Substitutions in a nanobody directed at an FHA domain-containing protein

The target was an FHA domain-containing protein from Cyanophyceae: MSQPTQPDSVTQLQAHQPRLVHVRTGTVVQIPRHQNVLLMGKPNDHLPPDINVAVFPDADVVSRIHARLVVQDAQLAIEDMGSTNGTYVNGQRLRPGERCSLQVGDWIALGKEDKVTFLLQQE

The starting binder was this nanobody, numbered sequentially along its chain: QVQLVESGGGLVRTGGSLRLSCAASGSIDRLSLIKWYRQAPGLQREWIATIVHKRLKTYASSVEGRFTGSRENEETVYLYLNNLEPEDTAVYYCEVLDTSTGQSYWGQGTQVTVSS

Here is the predicted structure of the unmutated complex.
Amino acid sequence: MSQPTQPDSVTQLQAHQPRLVHVRTGTVVQIPRHQNVLLMGKPNDHLPPDINVAVFPDADVVSRIHARLVVQDAQLAIEDMGSTNGTYVNGQRLRPGERCSLQVGDWIALGKEDKVTFLLQQE
Amino acid sequence: QVQLVESGGGLVRTGGSLRLSCAASGSIDRLSLIKWYRQAPGLQREWIATIVHKRLKTYASSVEGRFTGSRENEETVYLYLNNLEPEDTAVYYCEVLDTSTGQSYWGQGTQVTVSS
Repeated sequence: MSQPTQPDSVTQLQAHQPRLVHVRTGTVVQIPRHQNVLLMGKPNDHLPPDINVAVFPDADVVSRIHARLVVQDAQLAIEDMGSTNGTYVNGQRLRPGERCSLQVGDWIALGKEDKVTFLLQQE
Repeated sequence: QVQLVESGGGLVRTGGSLRLSCAASGSIDRLSLIKWYRQAPGLQREWIATIVHKRLKTYASSVEGRFTGSRENEETVYLYLNNLEPEDTAVYYCEVLDTSTGQSYWGQGTQVTVSS
């Protein structure tokens, strides 16, 4: 009784996952491979963040509901969620409603440009 | 295995300038974080700057506007210290944090002494 054959060649499967690195501290924030949308912000009673930035220095410039990452396989994008101080990609403030595609080496600032900043890396 | 050597420290008068360098024994990945710290006698080590590249740098408020970091190439990073004051007297350290591996490499430090 034979089962369906497994593939004859198996190369090392290494999924390149995107991740964010907090620039000041070097703290790595993993981006789950199977989660399509991640909220970035600070704890609140209504819509808790998937990425809690309150743990980083200078987080007072960040809104409780600040931004969201849209994650689809190897493609990332970011949108501002109506934050008080804005969301910046590579030093440029996102416009209302703008969804900005991200590439490895891009950096994202929440609020003031150089206070809470993440560098996009790939494992 | 990357080894780091800081240099460029010395004795300088108040208001003077120095250029510190952090030289690596091998190539530093372009997205690694190069962090500068200092430790004055009797005090805890203080983070003062993180340099990734020319457009992505951040500084502690105590040095912002006076210190500037630059990444010269894949092996050397500079820290320009301007308008030095006696409270800047410390041993200055660089750290390279390769966040892909989680490895952190440190130099032995370079002494900066600012006289009145």

Structures and outcomes alike were computed, so a prediction, not an assay, decided each comparison.

Trial 1. R30D+T50S+V52T altered CDR1 and CDR2 of the binder. Thr50 had packed against target Val23 and hydrogen-bonded to the backbone of target Arg24, Val52 had grazed target Val23 and Leu119, and Arg30 had made no steady contact. Per the model, the combination probably impaired recognition severely, and the starting design remained the running best. The variant could not be placed reliably. Both CDR2 substitutions reduced nonpolar surface near target Val23, a possible cause, but neither was isolated.

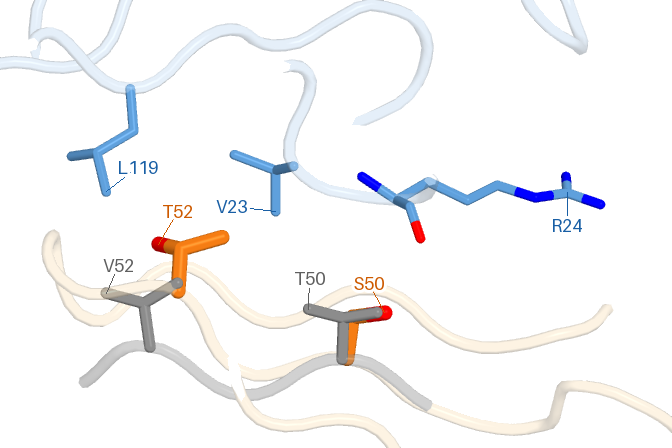
T50S+V52T laid onto the earlier pose near target Val23, Arg24 and Leu119, with old side chains gray, new ones orange and target residues blue. Here and below, any dashes link polar atoms that lie close in one sampled model; the discussion ignores those that don't recur across predictions.

Trial 2. L33W replaced a CDR1 leucine that had rested on target Val21 and Val23. The substitution was a large predicted loss for binding and was dropped. No dependable complex emerged. Tryptophan is hydrophobic too, but its broad, rigid ring was probably too large for the space over the two valines.

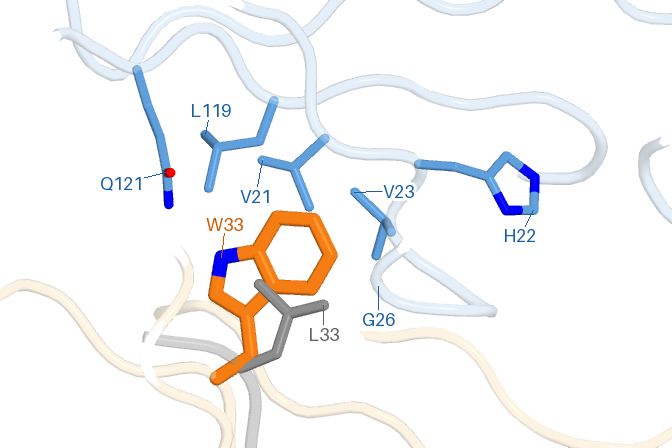
L33W laid onto the earlier pose, with target Val21, Val23 and Leu119.

Trial 3. L31N+T99V+S100V altered CDR1 and CDR3. Binder Leu31 had packed against target Gly105 and Leu119 and made a backbone hydrogen bond to target Gln121. Binder Thr99 had lain on target Val21 and hydrogen-bonded to target Arg19 and Gln121, both brushed by binder Ser100. The variant was predicted to be affinity-reducing and was not kept. Val99 still met target Val21 but lost both hydrogen bonds, Asn31 and Val100 made only glancing contacts, and binder Leu97 left target Gly26. Removing the Thr99 hydroxyl plausibly contributed, although it was not tested alone.

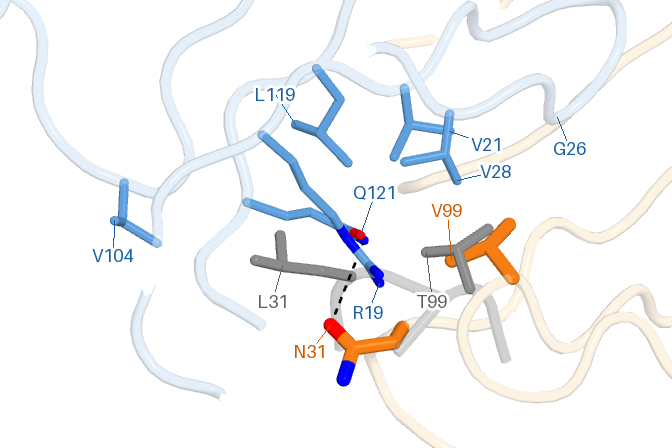
L31N+T99V, with target Arg19, Val21, Leu119 and Gln121.

Trial 4. L31I put an isomer in place of the binder leucine that had contacted target Gly105, Leu119 and Gln121. Under this variant, interaction with the target was expected to be strongly disfavoured, and the running best stood. Ile31 kept the backbone hydrogen bond to target Gln121 but not the packing. A side chain branched next to the backbone may have suited this loop poorly, though the contacts alone did not explain so large an effect.

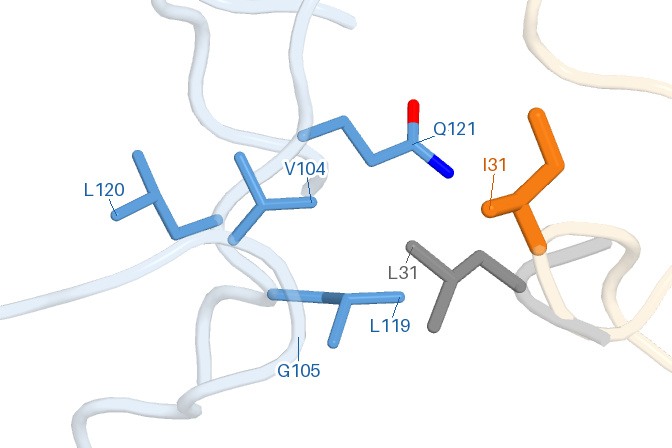
L31I, with target Gly105, Leu119 and Gln121.

Trial 5. L31A+L56G+T99I changed three contacting residues of the binder. Leu56, in CDR2, had packed against target Val23, Trp107 and Leu119, Leu31 had lain on target Gly105 and Leu119, and Thr99 had bonded to target Arg19 and Gln121. Following these substitutions, the target was predicted to be bound far worse than by the running best, and they were discarded. No reliable pose resulted. Two leucine side chains and a hydroxyl had gone at once, and any of these losses could have mattered.

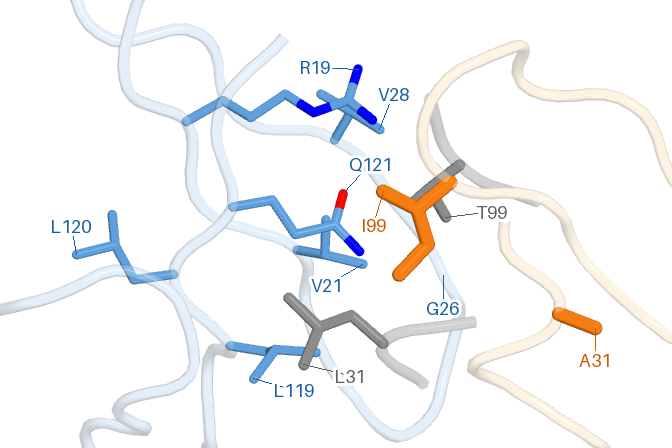
L31A+T99I laid onto the earlier pose, with target Arg19, Val21, Leu119 and Gln121.

Trial 6. L56W enlarged the binder leucine lying among target Val23, Trp107 and Leu119. The binder with L56W was a far weaker predicted hit than the running best and was set aside. Its position on the target was uncertain. The indole probably could not fit where leucine had, despite the nonpolar surroundings.

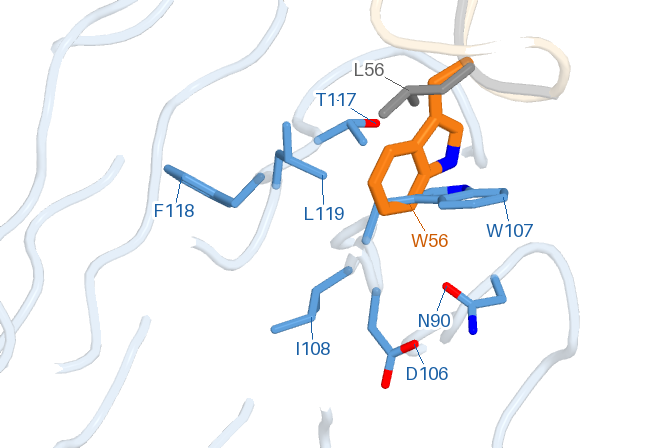
L56W laid onto the earlier pose, with target Trp107, Thr117 and Leu119.

Trial 7. L56S made the same binder residue small and polar, opposite target Val23, Trp107 and Leu119. According to the model, it probably weakened recognition greatly, so leucine stayed. There was no trustworthy structure to inspect. Serine would presumably have left the hydrophobic patch poorly covered while bringing a hydroxyl into an unsuitable environment.

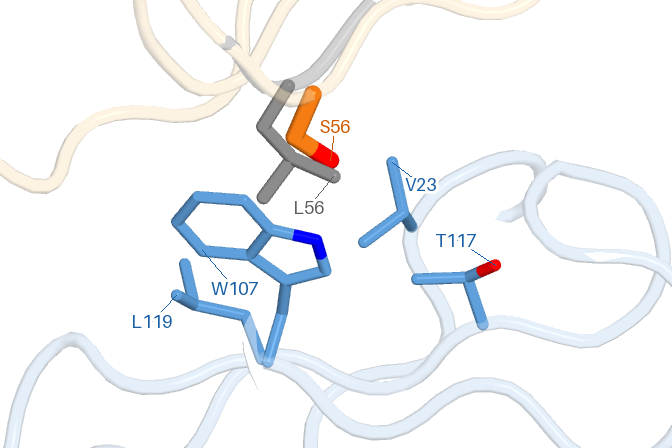
L56S laid onto the earlier pose, with target Val23, Trp107, Thr117 and Leu119.

Trial 8. H53V replaced a CDR2 histidine that had lain against target Trp107. It was computed to be a large loss for binding and was rejected. The variant had no well-defined placement. A flat imidazole can sit closely against an indole, and short, branched valine probably could not reproduce that contact, even though it is more hydrophobic.

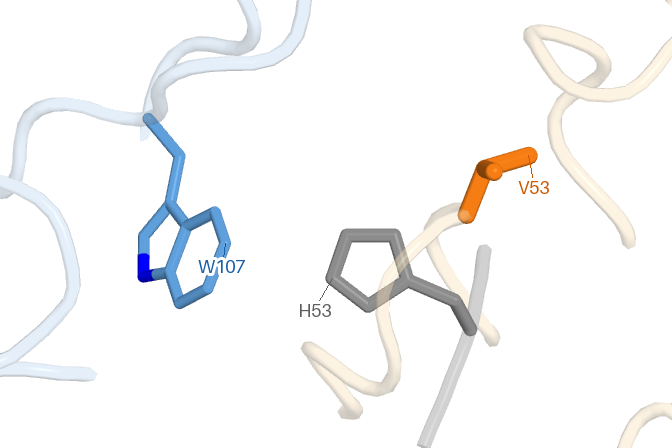
H53V laid onto the earlier pose, with target Trp107.

Trial 9. T50V exchanged a hydroxyl for a methyl group on binder Thr50, which had touched target Val23 and hydrogen-bonded to the backbone of target Arg24. For the modelled complex this was an affinity-reducing change, and it was not retained. Val50 packed against both target residues without the hydrogen bond. Binder Lys35 also lost its bond to the backbone of target Thr25, and binder Leu31 lost its packing. Because threonine and valine are nearly alike in shape, the hydroxyl probably helped to position the binder.

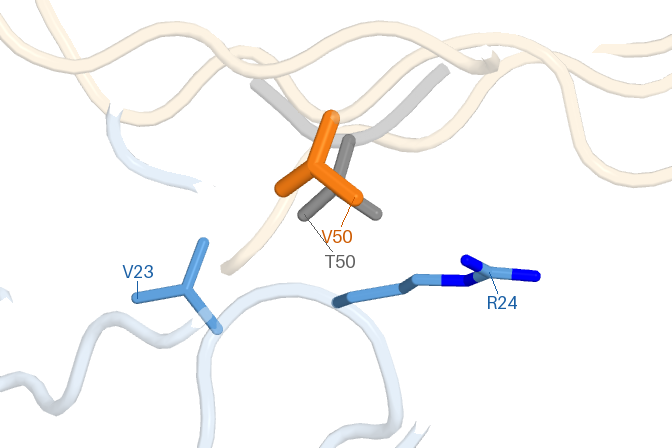
T50V, with target Val23 and Arg24.

Trial 10. L31Y+L97I+S100K altered binder Leu31, which had lain on target Gly105 and Leu119, binder Leu97, which had covered target Gly26, and binder Ser100, which had skimmed target Arg19 and Gln121. Interaction was predicted to be heavily disfavoured, and none of the three was kept. No convincing arrangement was found. Tyrosine's bulk, isoleucine's branching and a positive lysine near target Arg19 were all possible causes that this trial could not separate.

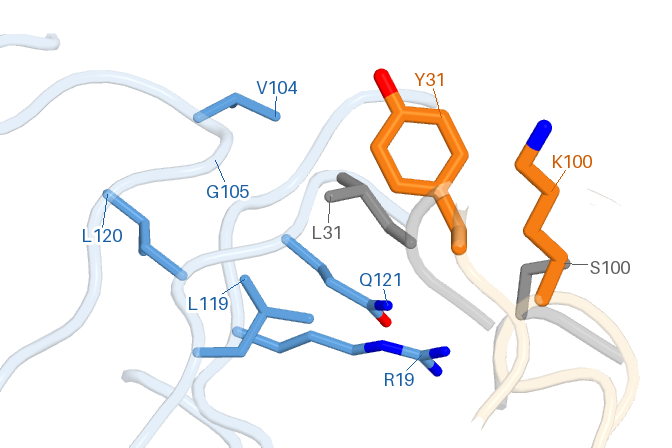
L31Y+S100K, with target Arg19, Gly105, Leu119 and Gln121.

Trial 11. L33Y+T50S+T99L changed three binder residues along one stretch of the target. Leu33 had contacted target Val21 and Val23, Thr50 target Val23 and Arg24, and Thr99 target Arg19, Val21 and Gln121. Afterwards the target was expected to be bound far worse than by the running best, which was unchanged. The complex could not be modelled with confidence. Crowding by a ring at position 33 would agree with trial 2, but leucine also lacked the hydroxyl of Thr99, so the cause remained open.

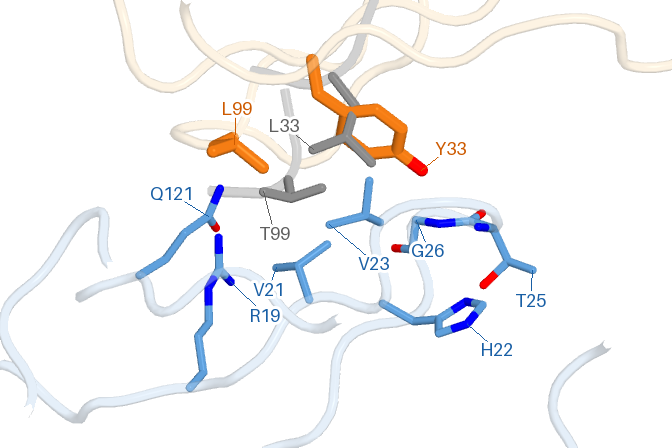
L33Y+T99L laid onto the earlier pose, with target Arg19, Val21, Val23 and Gln121.

Trial 12. L56F+T58K+S100Q replaced binder Leu56 on the patch around target Trp107, binder Thr58 against target Arg24, and the lightly engaged binder Ser100. The resulting binder was a much weaker computed hit than the running best and was dropped. It gave no reliable contacts. Phenylalanine may have crowded the patch, or lysine may have been repelled by target Arg24 or Lys115.

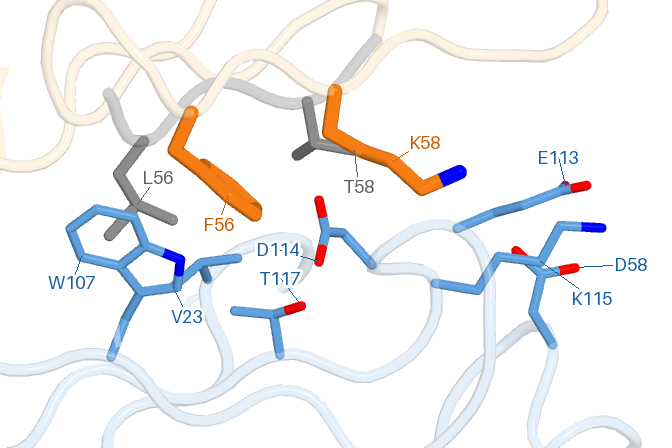
L56F+T58K, with target Val23, Trp107, Asp114 and Lys115.

Trial 13. L56I moved the branch point of the binder side chain that had met target Val23, Trp107 and Leu119. Per the model, it probably impaired recognition severely, and it was discarded. No credible pose was obtained. Since size and hydrophobicity were essentially unchanged, the position appeared to depend on leucine's particular shape.

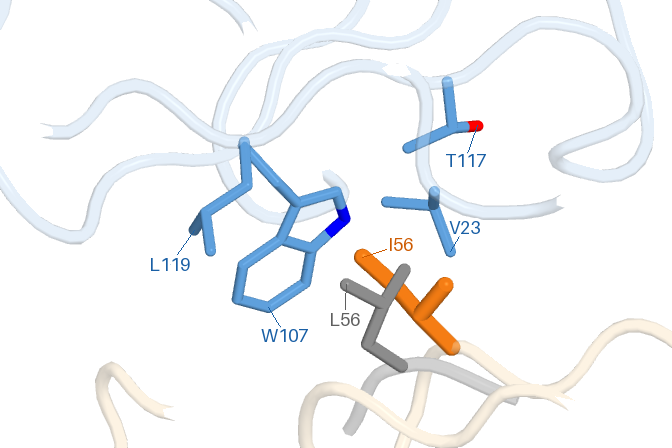
L56I, with target Val23, Trp107, Thr117 and Leu119.

Trial 14. G102Q added a side chain at a CDR3 position that had made no steady target contact. It was a predicted gain for binding, and the variant became the running best. Gln102 lightly touched target Gly26 and Val28, while binder Leu31 lost its packing on target Gly105 and Leu119 and binder Leu33 left target Val23. These contacts did not readily explain the gain. Glutamine may have extended the edge of the interface, or replacing flexible glycine may have steadied the loop.

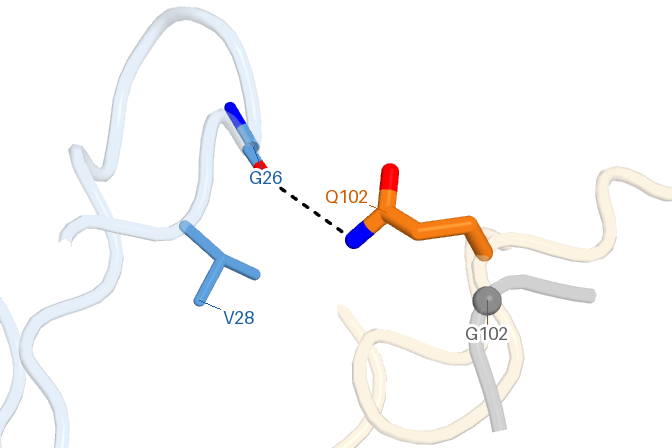
G102Q, with target Gly26 and Val28.

Trial 15. L56Y was made in the binder carrying G102Q, where Leu56 had packed against target Trp107. The substitution was predicted to be sharply affinity-reducing and was not kept. The binder's placement was unresolved. As with tryptophan, an aromatic ring probably fitted poorly in a space suited to leucine.

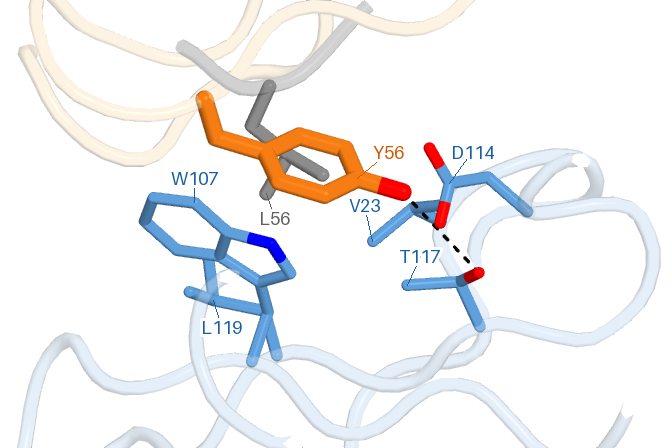
L56Y, with target Val23, Trp107, Asp114 and Leu119.

Trial 16. T58V replaced the hydroxyl of a CDR2 threonine that had rested on target Arg24 with a methyl group. Interaction with the target was expected to be favoured, and T58V joined G102Q in the running best. Val58 packed against target Val23 and Asp114. New hydrogen bonds linked binder Thr50 to the backbone of target Val23 and binder Ser61 to target Lys115. Unlike Thr50 in trial 9, Thr58 had no hydrogen bond with the target to lose, and a nonpolar side chain probably let this region settle more snugly.

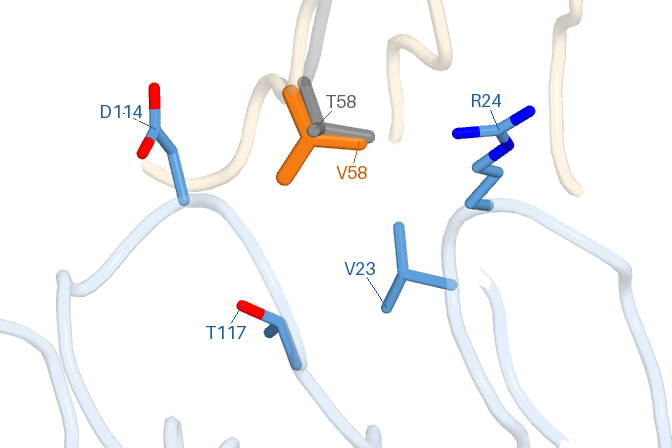
T58V, with target Val23, Arg24, Asp114 and Thr117.

Trial 17. L31P+K35L+V52L altered CDR1 and CDR2. Binder Lys35 had hydrogen-bonded to the backbone of target Arg24 and Thr25. Binder Leu31 by then only grazed target Gln121, as binder Val52 did target Val23 and Leu119. Following these substitutions, the target was predicted to be bound far worse than by the running best, and they were rejected. No dependable structure resulted. Leucine could not supply lysine's side-chain hydrogen bonds, and proline may have distorted CDR1, but their shares were unknown.

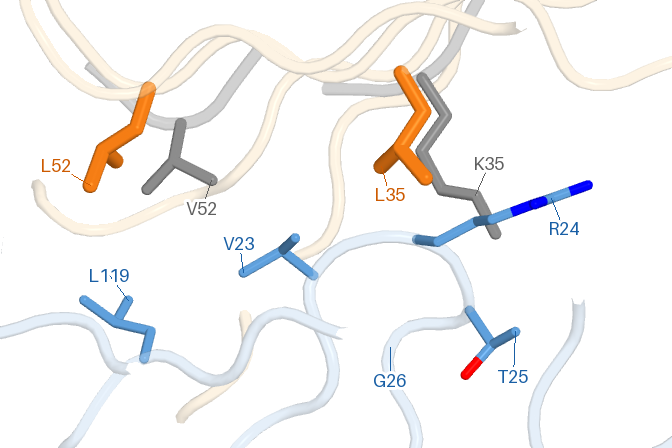
K35L+V52L, with target Val23, Arg24, Thr25 and Leu119.

Trial 18. R55Y replaced a CDR2 arginine that had lain against target Trp107. The binder with R55Y was a predicted hit comparable to the running best, so arginine was retained. Tyr55 also packed against target Trp107. Both side chains end in a flat group, which probably served about equally well against the indole.

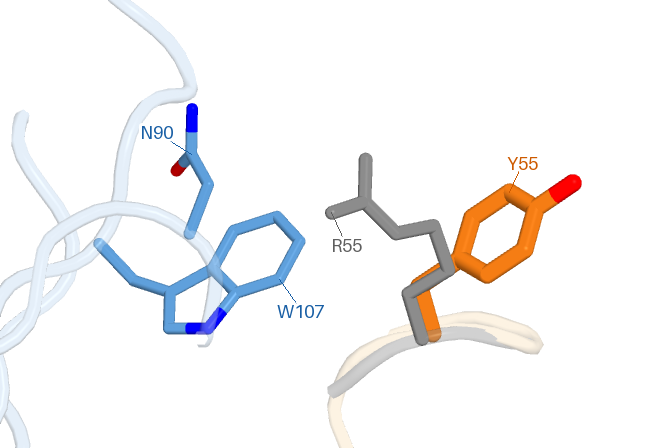
R55Y, with target Asn90 and Trp107.

Trial 19. L31N+V52I+D98L changed three binder residues with little contact. Leu31 had brushed target Gln121, Val52 had brushed target Val23 and Leu119, and Asp98 had no steady target partner. Per the model, the combination probably enhanced recognition, and all three were carried forward. Asn31 packed against target Gln121, made a backbone hydrogen bond to it and bonded to the backbone of target Gln122. Ile52, one carbon larger than valine, packed against target Leu119, while Leu98 made no steady contact. The new contacts plausibly accounted for the gain, but no substitution was isolated, and L31N had also been part of the unfavourable combination in trial 3.

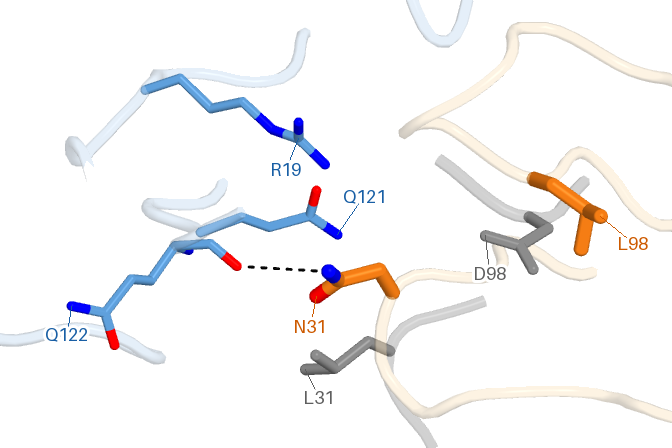
L31N+D98L, with target Arg19, Gln121 and Gln122.

The overall best design carried L31N+V52I+T58V+D98L+G102Q. It had a confidently modelled interface and was predicted to bind far better than the starting nanobody.

Its sequence was: QVQLVESGGGLVRTGGSLRLSCAASGSIDRNSLIKWYRQAPGLQREWIATIIHKRLKVYASSVEGRFTGSRENEETVYLYLNNLEPEDTAVYYCEVLLTSTQQSYWGQGTQVTVSS

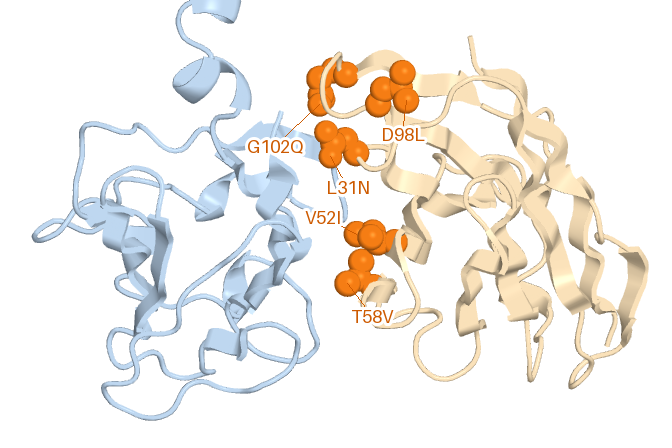
The whole final complex, with the target pale blue, the binder pale orange and side chains that differ from the start as orange spheres.

The predictions favoured a binder that covered target Val21, Val23, Trp107 and Leu119 with closely fitting side chains. Binder position 56 called for leucine, since tryptophan, tyrosine, serine and even isoleucine each caused a large predicted loss. Position 33 preferred leucine to a bulky ring, and position 58 valine to threonine. Isoleucine at 52 reached target Leu119 as part of a favourable combination. Against target Trp107, flat groups were favoured: histidine rather than valine at 53, and either arginine or tyrosine at 55.

Around this patch, the predictions favoured hydrogen-bonding residues. Binder Lys35 and Thr50 held the target backbone from Val23 to Thr25, and binder Thr99 engaged target Arg19 and Gln121. In the best design, binder Asn31 bonded to target Gln121 and Gln122, binder Ser61 to target Lys115, and binder Gln102 to the backbone of target Gly26, while binder Trp47 and Leu97 lay on target Arg24 and Gly26, respectively. The changes to avoid were reshaping Leu56, enlarging Leu33, putting isoleucine at 31 or valine at 53, and removing polar groups already bonded to the target. The predicted gains came at positions that had been loosely engaged or had no hydrogen bond with the target to lose.